# Side-chain changes in a nanobody designed against a P-II protein

The starting design was a nanobody (VHH) modelled against helices and loops of a P-II family nitrogen regulatory protein from Gammaproteobacteria. All structures and effects on binding were computed, with none measured in the laboratory.

Target sequence: MTLQPAYRVSVQVPPEHLQAVQEGICAVEPLRGGHYDRVMWIDAVGEEQFRPLPGAHPGYGRIGELAKVPSVRLVFVLPRDPERLARVIEAGIRPHHPWEVPAIFVDECWIWAPPS

Starting nanobody: QVQLVESGGGSVQAGGSLRLSCAASGSISSFKLVGWFRQAPGKEREGVAALLVRSTYPYYADSVKGRFTVSLDNAKNTVYLQMNSLKPEDTALYYCAAVRGNFVGWSTEEHYNYWGQGTQVTVSA

This is the structural model for those sequences.
Amino acid sequence: MTLQPAYRVSVQVPPEHLQAVQEGICAVEPLRGGHYDRVMWIDAVGEEQFRPLPGAHPGYGRIGELAKVPSVRLVFVLPRDPERLARVIEAGIRPHHPWEVPAIFVDECWIWAPPS
Amino acid sequence: QVQLVESGGGSVQAGGSLRLSCAASGSISSFKLVGWFRQAPGKEREGVAALLVRSTYPYYADSVKGRFTVSLDNAKNTVYLQMNSLKPEDTALYYCAAVRGNFVGWSTEEHYNYWGQGTQVTVSA
Repeated sequence: MTLQPAYRVSVQVPPEHLQAVQEGICAVEPLRGGHYDRVMWIDAVGEEQFRPLPGAHPGYGRIGELAKVPSVRLVFVLPRDPERLARVIEAGIRPHHPWEVPAIFVDECWIWAPPS
Repeated sequence: QVQLVESGGGSVQAGGSLRLSCAASGSISSFKLVGWFRQAPGKEREGVAALLVRSTYPYYADSVKGRFTVSLDNAKNTVYLQMNSLKPEDTALYYCAAVRGNFVGWSTEEHYNYWGQGTQVTVSA
């Protein structure tokens, strides 16, 4: 067992689109952890908050009004490979996400795992 | 500016099939979501199925899951709703609708900015 360099990726997803985003990610990335694949962490439903500004064309919410929507934090890990990260974001997440600009967070980290 | 035009409605006996078409006058790839809604006499309009345009990922109402299939033909700029094993309770005016911007619910009609005129589907017992 050693610390392996990785990306930890978090994306905020409205709950009814969670499965679409998970399937999109797994179509381009197996997310292996030892003898398991499709490894993800799914937090309890929380809220995502925003206020649309003049110039926005919101399908949800109104310009100038604070909006809150149900949201789930979906977390997974990738090897520290920028090309895999870019493919997961552009082919896995964005086409399956209801936001034009999804909230996606990437941390460089180490995971405690068997040597690959 | 973009107009949606439904076609393919008609009368059919229970157990039959129909395919509805939704043709867009502009590029359908400019939408994030294209959906089908229906309104039966005396009822509120309800979501039936929808498709994420970029990924072709489908959504279905529980009442139609396994019987209806939504699909996209990019070359024809058209979304289809294949309706199999039709029941009398599927009788309704069917609308095509689309979302260009952000949305939350696939079946929340307030998110849909573009609407067709509707096509009638009648299913006899």

Residues are numbered sequentially along each chain, without an antibody scheme. In the binder's CDR2, Leu52, Arg54, Ser55 and Tyr57 gathered around target Pro95 and His96, while binder Tyr59 hydrogen-bonded to target His17. CDR3 lay across target Glu16, His17, Gly59, Tyr60 and Pro98 to Glu100, combining nonpolar packing with backbone hydrogen bonds. From CDR1, Lys32 bonded to the backbone of target His97.

## Arg54→His and Trp106→Phe

Together, Arg54→His and Trp106→Phe were computed to be unfavorable relative to the starting design. Binder Arg54 had rested on target Pro95, near the like charge of target Arg94. Histidine removed that charge pairing but only grazed the proline, while Phe106 kept the backbone hydrogen bond to target Glu16. Lost packing may have mattered, though neither change was isolated.

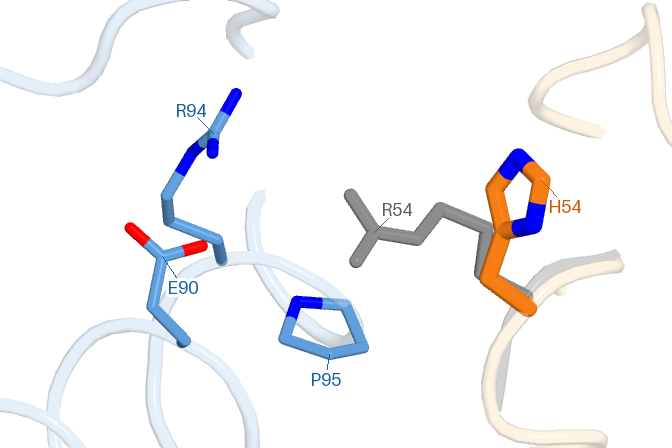
Arg54→His beside target Glu90, Arg94 and Pro95, with the old side chain gray, the new one orange and target residues blue. Each close-up shows one of several predicted models, with close polar atoms joined by dashes; the description keeps to bonds found in a majority of the models.

## His111→Phe

His111→Phe was computed to be neutral and was not kept. This CDR3 histidine had lain against target Gly59 and Tyr60. Phenylalanine retained only the tyrosine contact, suggesting that a more hydrophobic ring offered no net advantage.

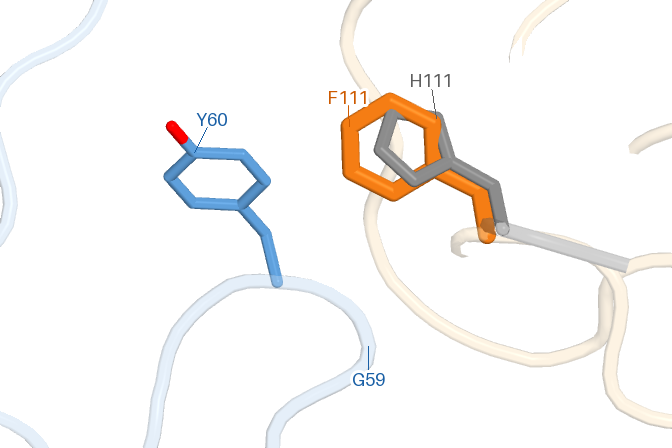
His111→Phe with target Gly59 and Tyr60.

## Leu52→Thr and His111→Tyr

The variant combining Leu52→Thr and His111→Tyr was computed to be unfavorable. Binder Leu52 had touched target His96, and binder His111 the target's Gly59 and Tyr60. The variant could not be placed reliably, so its contacts offered no explanation.

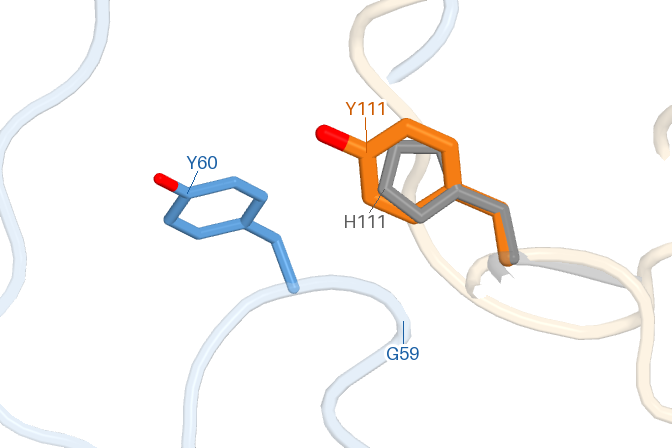
His111→Tyr with target Gly59 and Tyr60.

## Ser55→Ala and Tyr57→Ile

An unfavorable effect was computed for Ser55→Ala with Tyr57→Ile. Lacking a hydroxyl, Ala55 lost serine's hydrogen bond to the backbone of target Pro95 and scarcely reached target His96. The binder shifted, with Ile57 meeting target Pro95 and His96 where tyrosine had met Ala20 and His96. Either change could have unsettled CDR2.

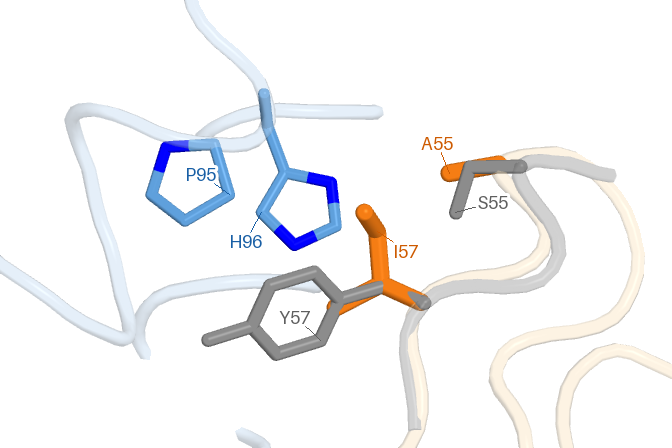
Ser55→Ala and Tyr57→Ile near target Pro95 and His96, with the old binder overlaid on the new pose.

## Asn102→Phe and Gly105→Lys

In CDR3, Asn102→Phe with Gly105→Lys was computed to be unfavorable. Phe102 settled among target Phe50, Tyr60 and Trp99 but lost asparagine's hydrogen bond to the backbone of target Glu100. Lys105 leaned on target Glu16, which glycine had only brushed. The extra packing may not have repaid the loss of that bond or of glycine's backbone freedom.

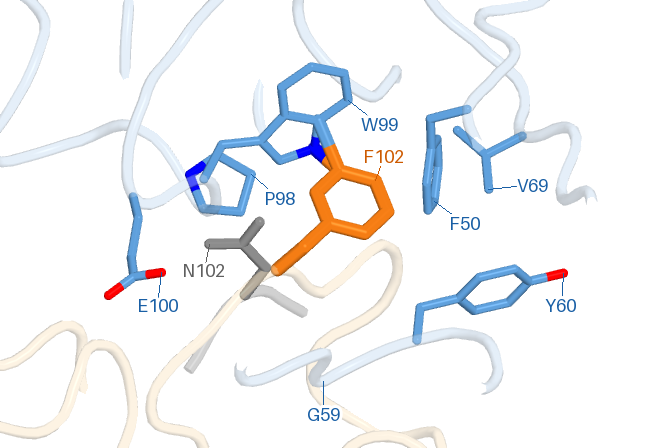
Asn102→Phe among target residues including Phe50, Tyr60, Trp99 and Glu100.

## Arg54→Lys and Ser55→Thr

The conservative pair Arg54→Lys and Ser55→Thr was computed to be unfavorable. Lysine kept both the positive charge and the contact with target Pro95. Threonine still touched target Pro95 and His96 but no longer bonded to the proline's backbone, perhaps because its methyl group turned the hydroxyl away.

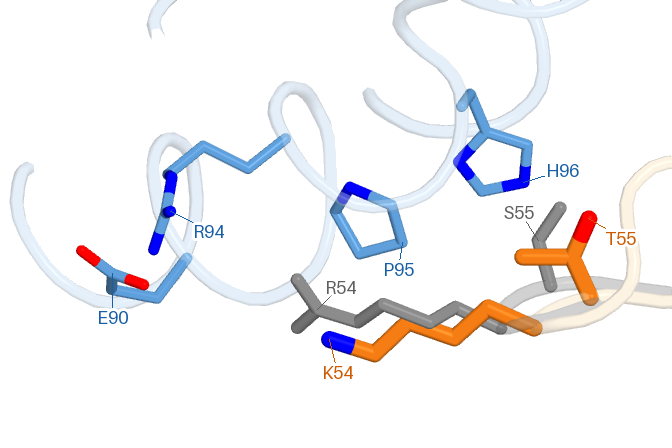
Arg54→Lys and Ser55→Thr with target Glu90, Arg94, Pro95 and His96.

## Arg54→Leu

Arg54→Leu was computed to be favorable, and this variant replaced the start as the best design so far. Leucine stayed against target Pro95 without bringing a positive charge near target Arg94. That combination probably explained the gain, since histidine had surrendered most of the packing and lysine had kept the charge. Elsewhere, binder Lys32 gained contact with target Trp99, and binder Arg100 with target His57.

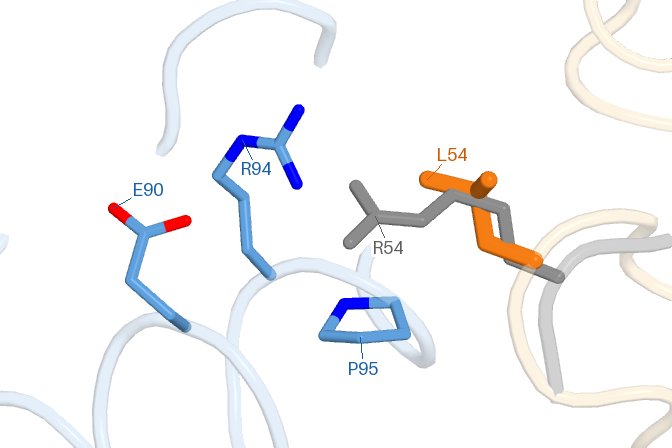
Arg54→Leu beside target Glu90, Arg94 and Pro95.

## Phe103→Tyr

Added to the Leu54 design, Phe103→Tyr was computed to be unfavorable. Both rings sat against target His17 and Pro98, and Tyr103 added a backbone hydrogen bond with the proline, while binder Lys32 lost contact with target Glu100. These contacts did not clearly explain the result, although partly burying a hydroxyl may have been costly.

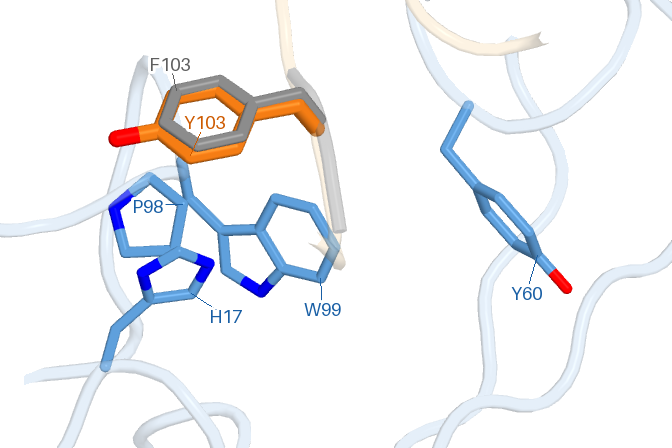
Phe103→Tyr with target His17, Tyr60, Pro98 and Trp99.

## Tyr57→Arg and Val99→Thr

The computed effect of Tyr57→Arg with Val99→Thr was neutral, and neither was carried forward. Arg57 kept tyrosine's contact with target Ala20, left target His96 and turned a contact with target Glu23 into a salt bridge. Binder Thr99, like valine, hardly reached target Gly59. Gains and losses elsewhere may have cancelled: binder Asn113 acquired a hydrogen bond to target Pro58, while binder Tyr59 lost its bond to target His17.

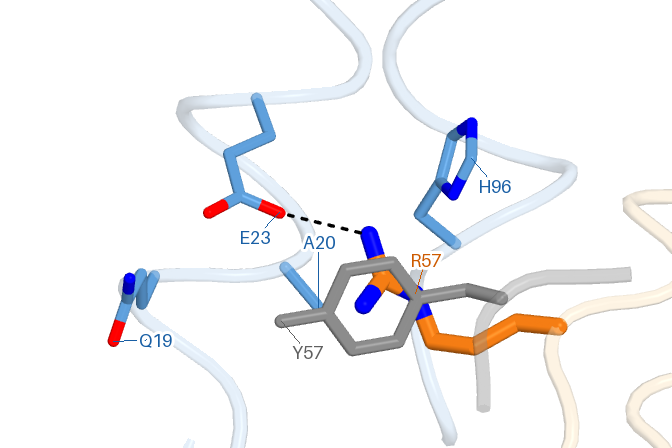
Tyr57→Arg with target Gln19, Ala20, Glu23 and His96.

## Leu33→Ala and Thr56→Arg

Leu33→Ala in CDR1 and Thr56→Arg in CDR2 were jointly computed to be favorable, and they joined Leu54 in the best design so far. Neither position touched the target consistently before or after, and binder Lys32 lost its packing against target Trp99 and Glu100. The contacts therefore did not account for the gain; an indirect effect on loop shape was one possibility.

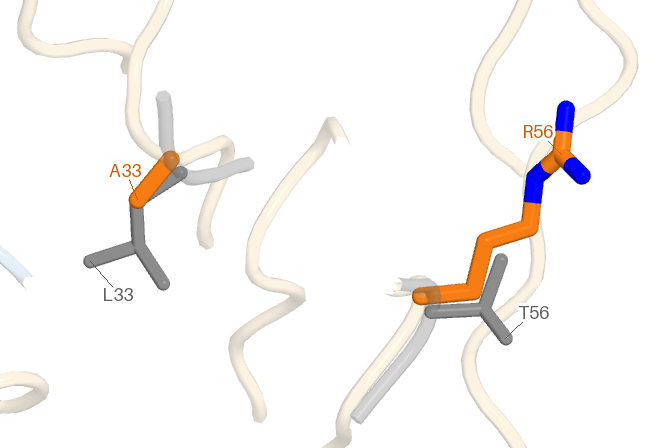
Leu33→Ala and Thr56→Arg, with no target residue near enough to be drawn.

## His111→Ser and Asn113→Ala

Against this new best design, His111→Ser with Asn113→Ala was computed to be strongly unfavorable. The small serine lost target Tyr60 and only skimmed target Gly59, while alanine gave up asparagine's hydrogen bond to the backbone of target Pro58. Weakening both holds on the same target loop probably caused the large penalty.

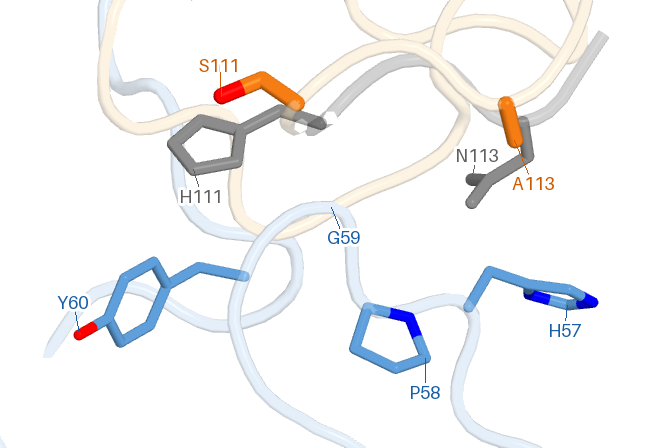
His111→Ser and Asn113→Ala along target His57, Pro58, Gly59 and Tyr60.

## Phe103→Asp

A strongly unfavorable effect was computed for Phe103→Asp. Where the ring had rested on target His17 and Pro98, aspartate made no lasting contact. Binder Val104 also lost its backbone hydrogen bond to target His17, and binder Trp106 its packing against target Glu16. A short, charged side chain apparently could not keep this stretch of CDR3 seated.

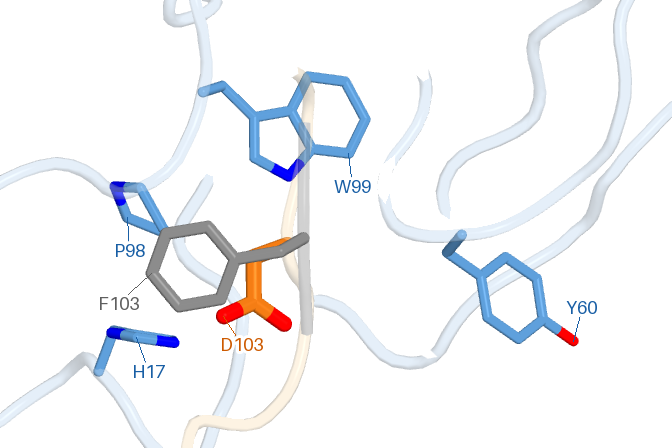
Phe103→Asp with target His17, Tyr60, Pro98 and Trp99.

## His111→Asn

His111→Asn was computed to make little difference, so histidine stayed. Asparagine kept contact with target Gly59 but not Tyr60, the reverse of phenylalanine. Packing against either of these target residues seemed to suffice.

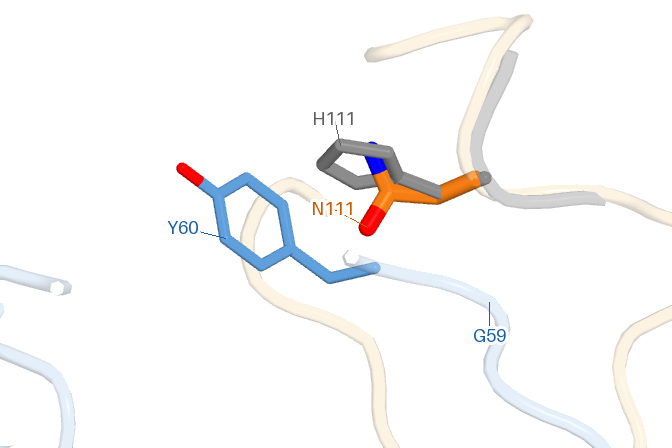
His111→Asn with target Gly59 and Tyr60.

## Tyr59→Pro and Gly101→Ile

Combining Tyr59→Pro and Gly101→Ile was computed to be strongly unfavorable. Binder Tyr59 had lain against and hydrogen-bonded to target His17, and binder Gly101 had shared a backbone hydrogen bond with target His57. No dependable pose emerged. Proline lacks tyrosine's hydroxyl, and both replacements restrict the backbone, so either could have been responsible.

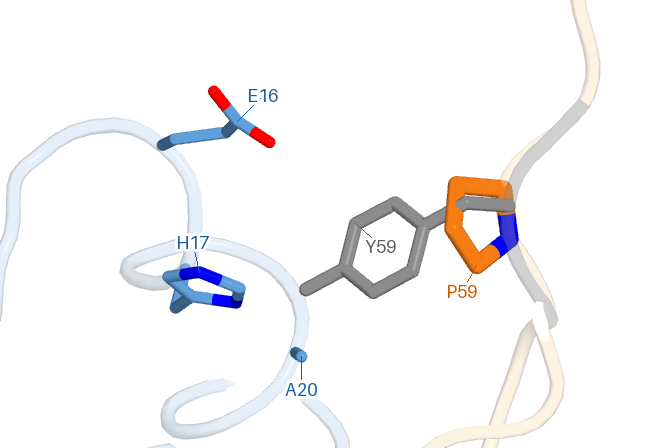
Tyr59→Pro near target Glu16, His17 and Ala20, with the variant overlaid on the earlier design's pose.

## Tyr57→Ile

On its own, Tyr57→Ile was computed to be strongly unfavorable. Tyrosine had spanned target Ala20 and His96, whereas this variant's placement was too uncertain to give contacts. The tolerated arginine had also reached Ala20 and the earlier isoleucine had not, suggesting that a short, branched side chain lacked the necessary reach.

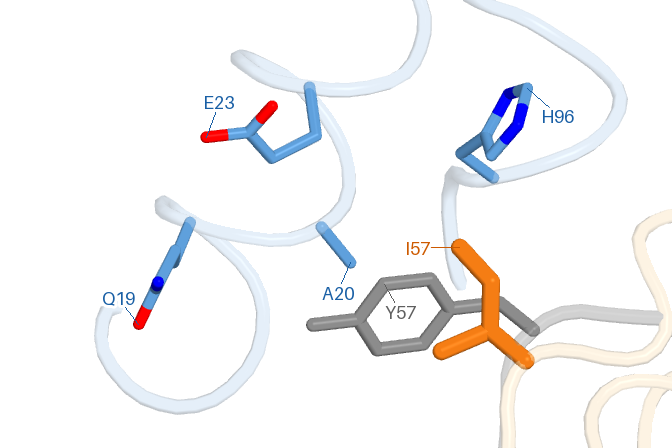
Tyr57→Ile with target Gln19, Ala20, Glu23 and His96.

## Leu33→Ala, Arg54→Leu and Thr56→Arg combined

The best design overall carried Leu33→Ala, Arg54→Leu and Thr56→Arg. It was computed to be far more favorable than the start, although its interface was predicted with only moderate confidence.

Final nanobody: QVQLVESGGGSVQAGGSLRLSCAASGSISSFKAVGWFRQAPGKEREGVAALLVLSRYPYYADSVKGRFTVSLDNAKNTVYLQMNSLKPEDTALYYCAAVRGNFVGWSTEEHYNYWGQGTQVTVSA

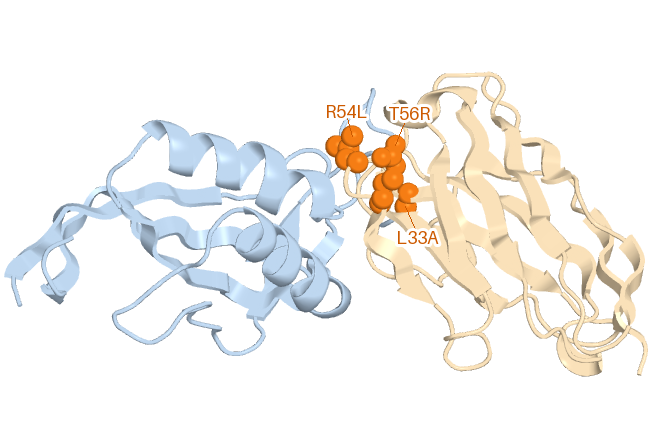
The final complex, with the target pale blue, the binder pale orange and side chains differing from the start as orange spheres.

In the binder's CDR2, the predictions favored an uncharged, nonpolar residue at position 54, able to cover target Pro95 without repelling target Arg94. They also favored a long side chain at binder position 57, reaching target Ala20. Binder Leu52 against target His96, and the hydrogen bonds from Ser55 to target Pro95 and from Tyr59 to target His17, appeared worth preserving, though these positions were changed only in pairs. Ala33 and Arg56 were favored together, without steady contacts of their own.

In CDR3, the predictions favored phenylalanine at position 103 against target His17 and Pro98, flanked by backbone hydrogen bonds from binder Gly101, Asn102, Val104 and Trp106. Paired changes suggested keeping the glycines at 101 and 105, and the asparagines at 102 and 113 that bonded to the target's backbone. Position 111 accepted histidine, phenylalanine or asparagine. The changes the predictions most clearly advised against were aspartate or, less severely, tyrosine at 103, isoleucine at 57, proline at 59 with isoleucine at 101, and shortening 111 and 113 together.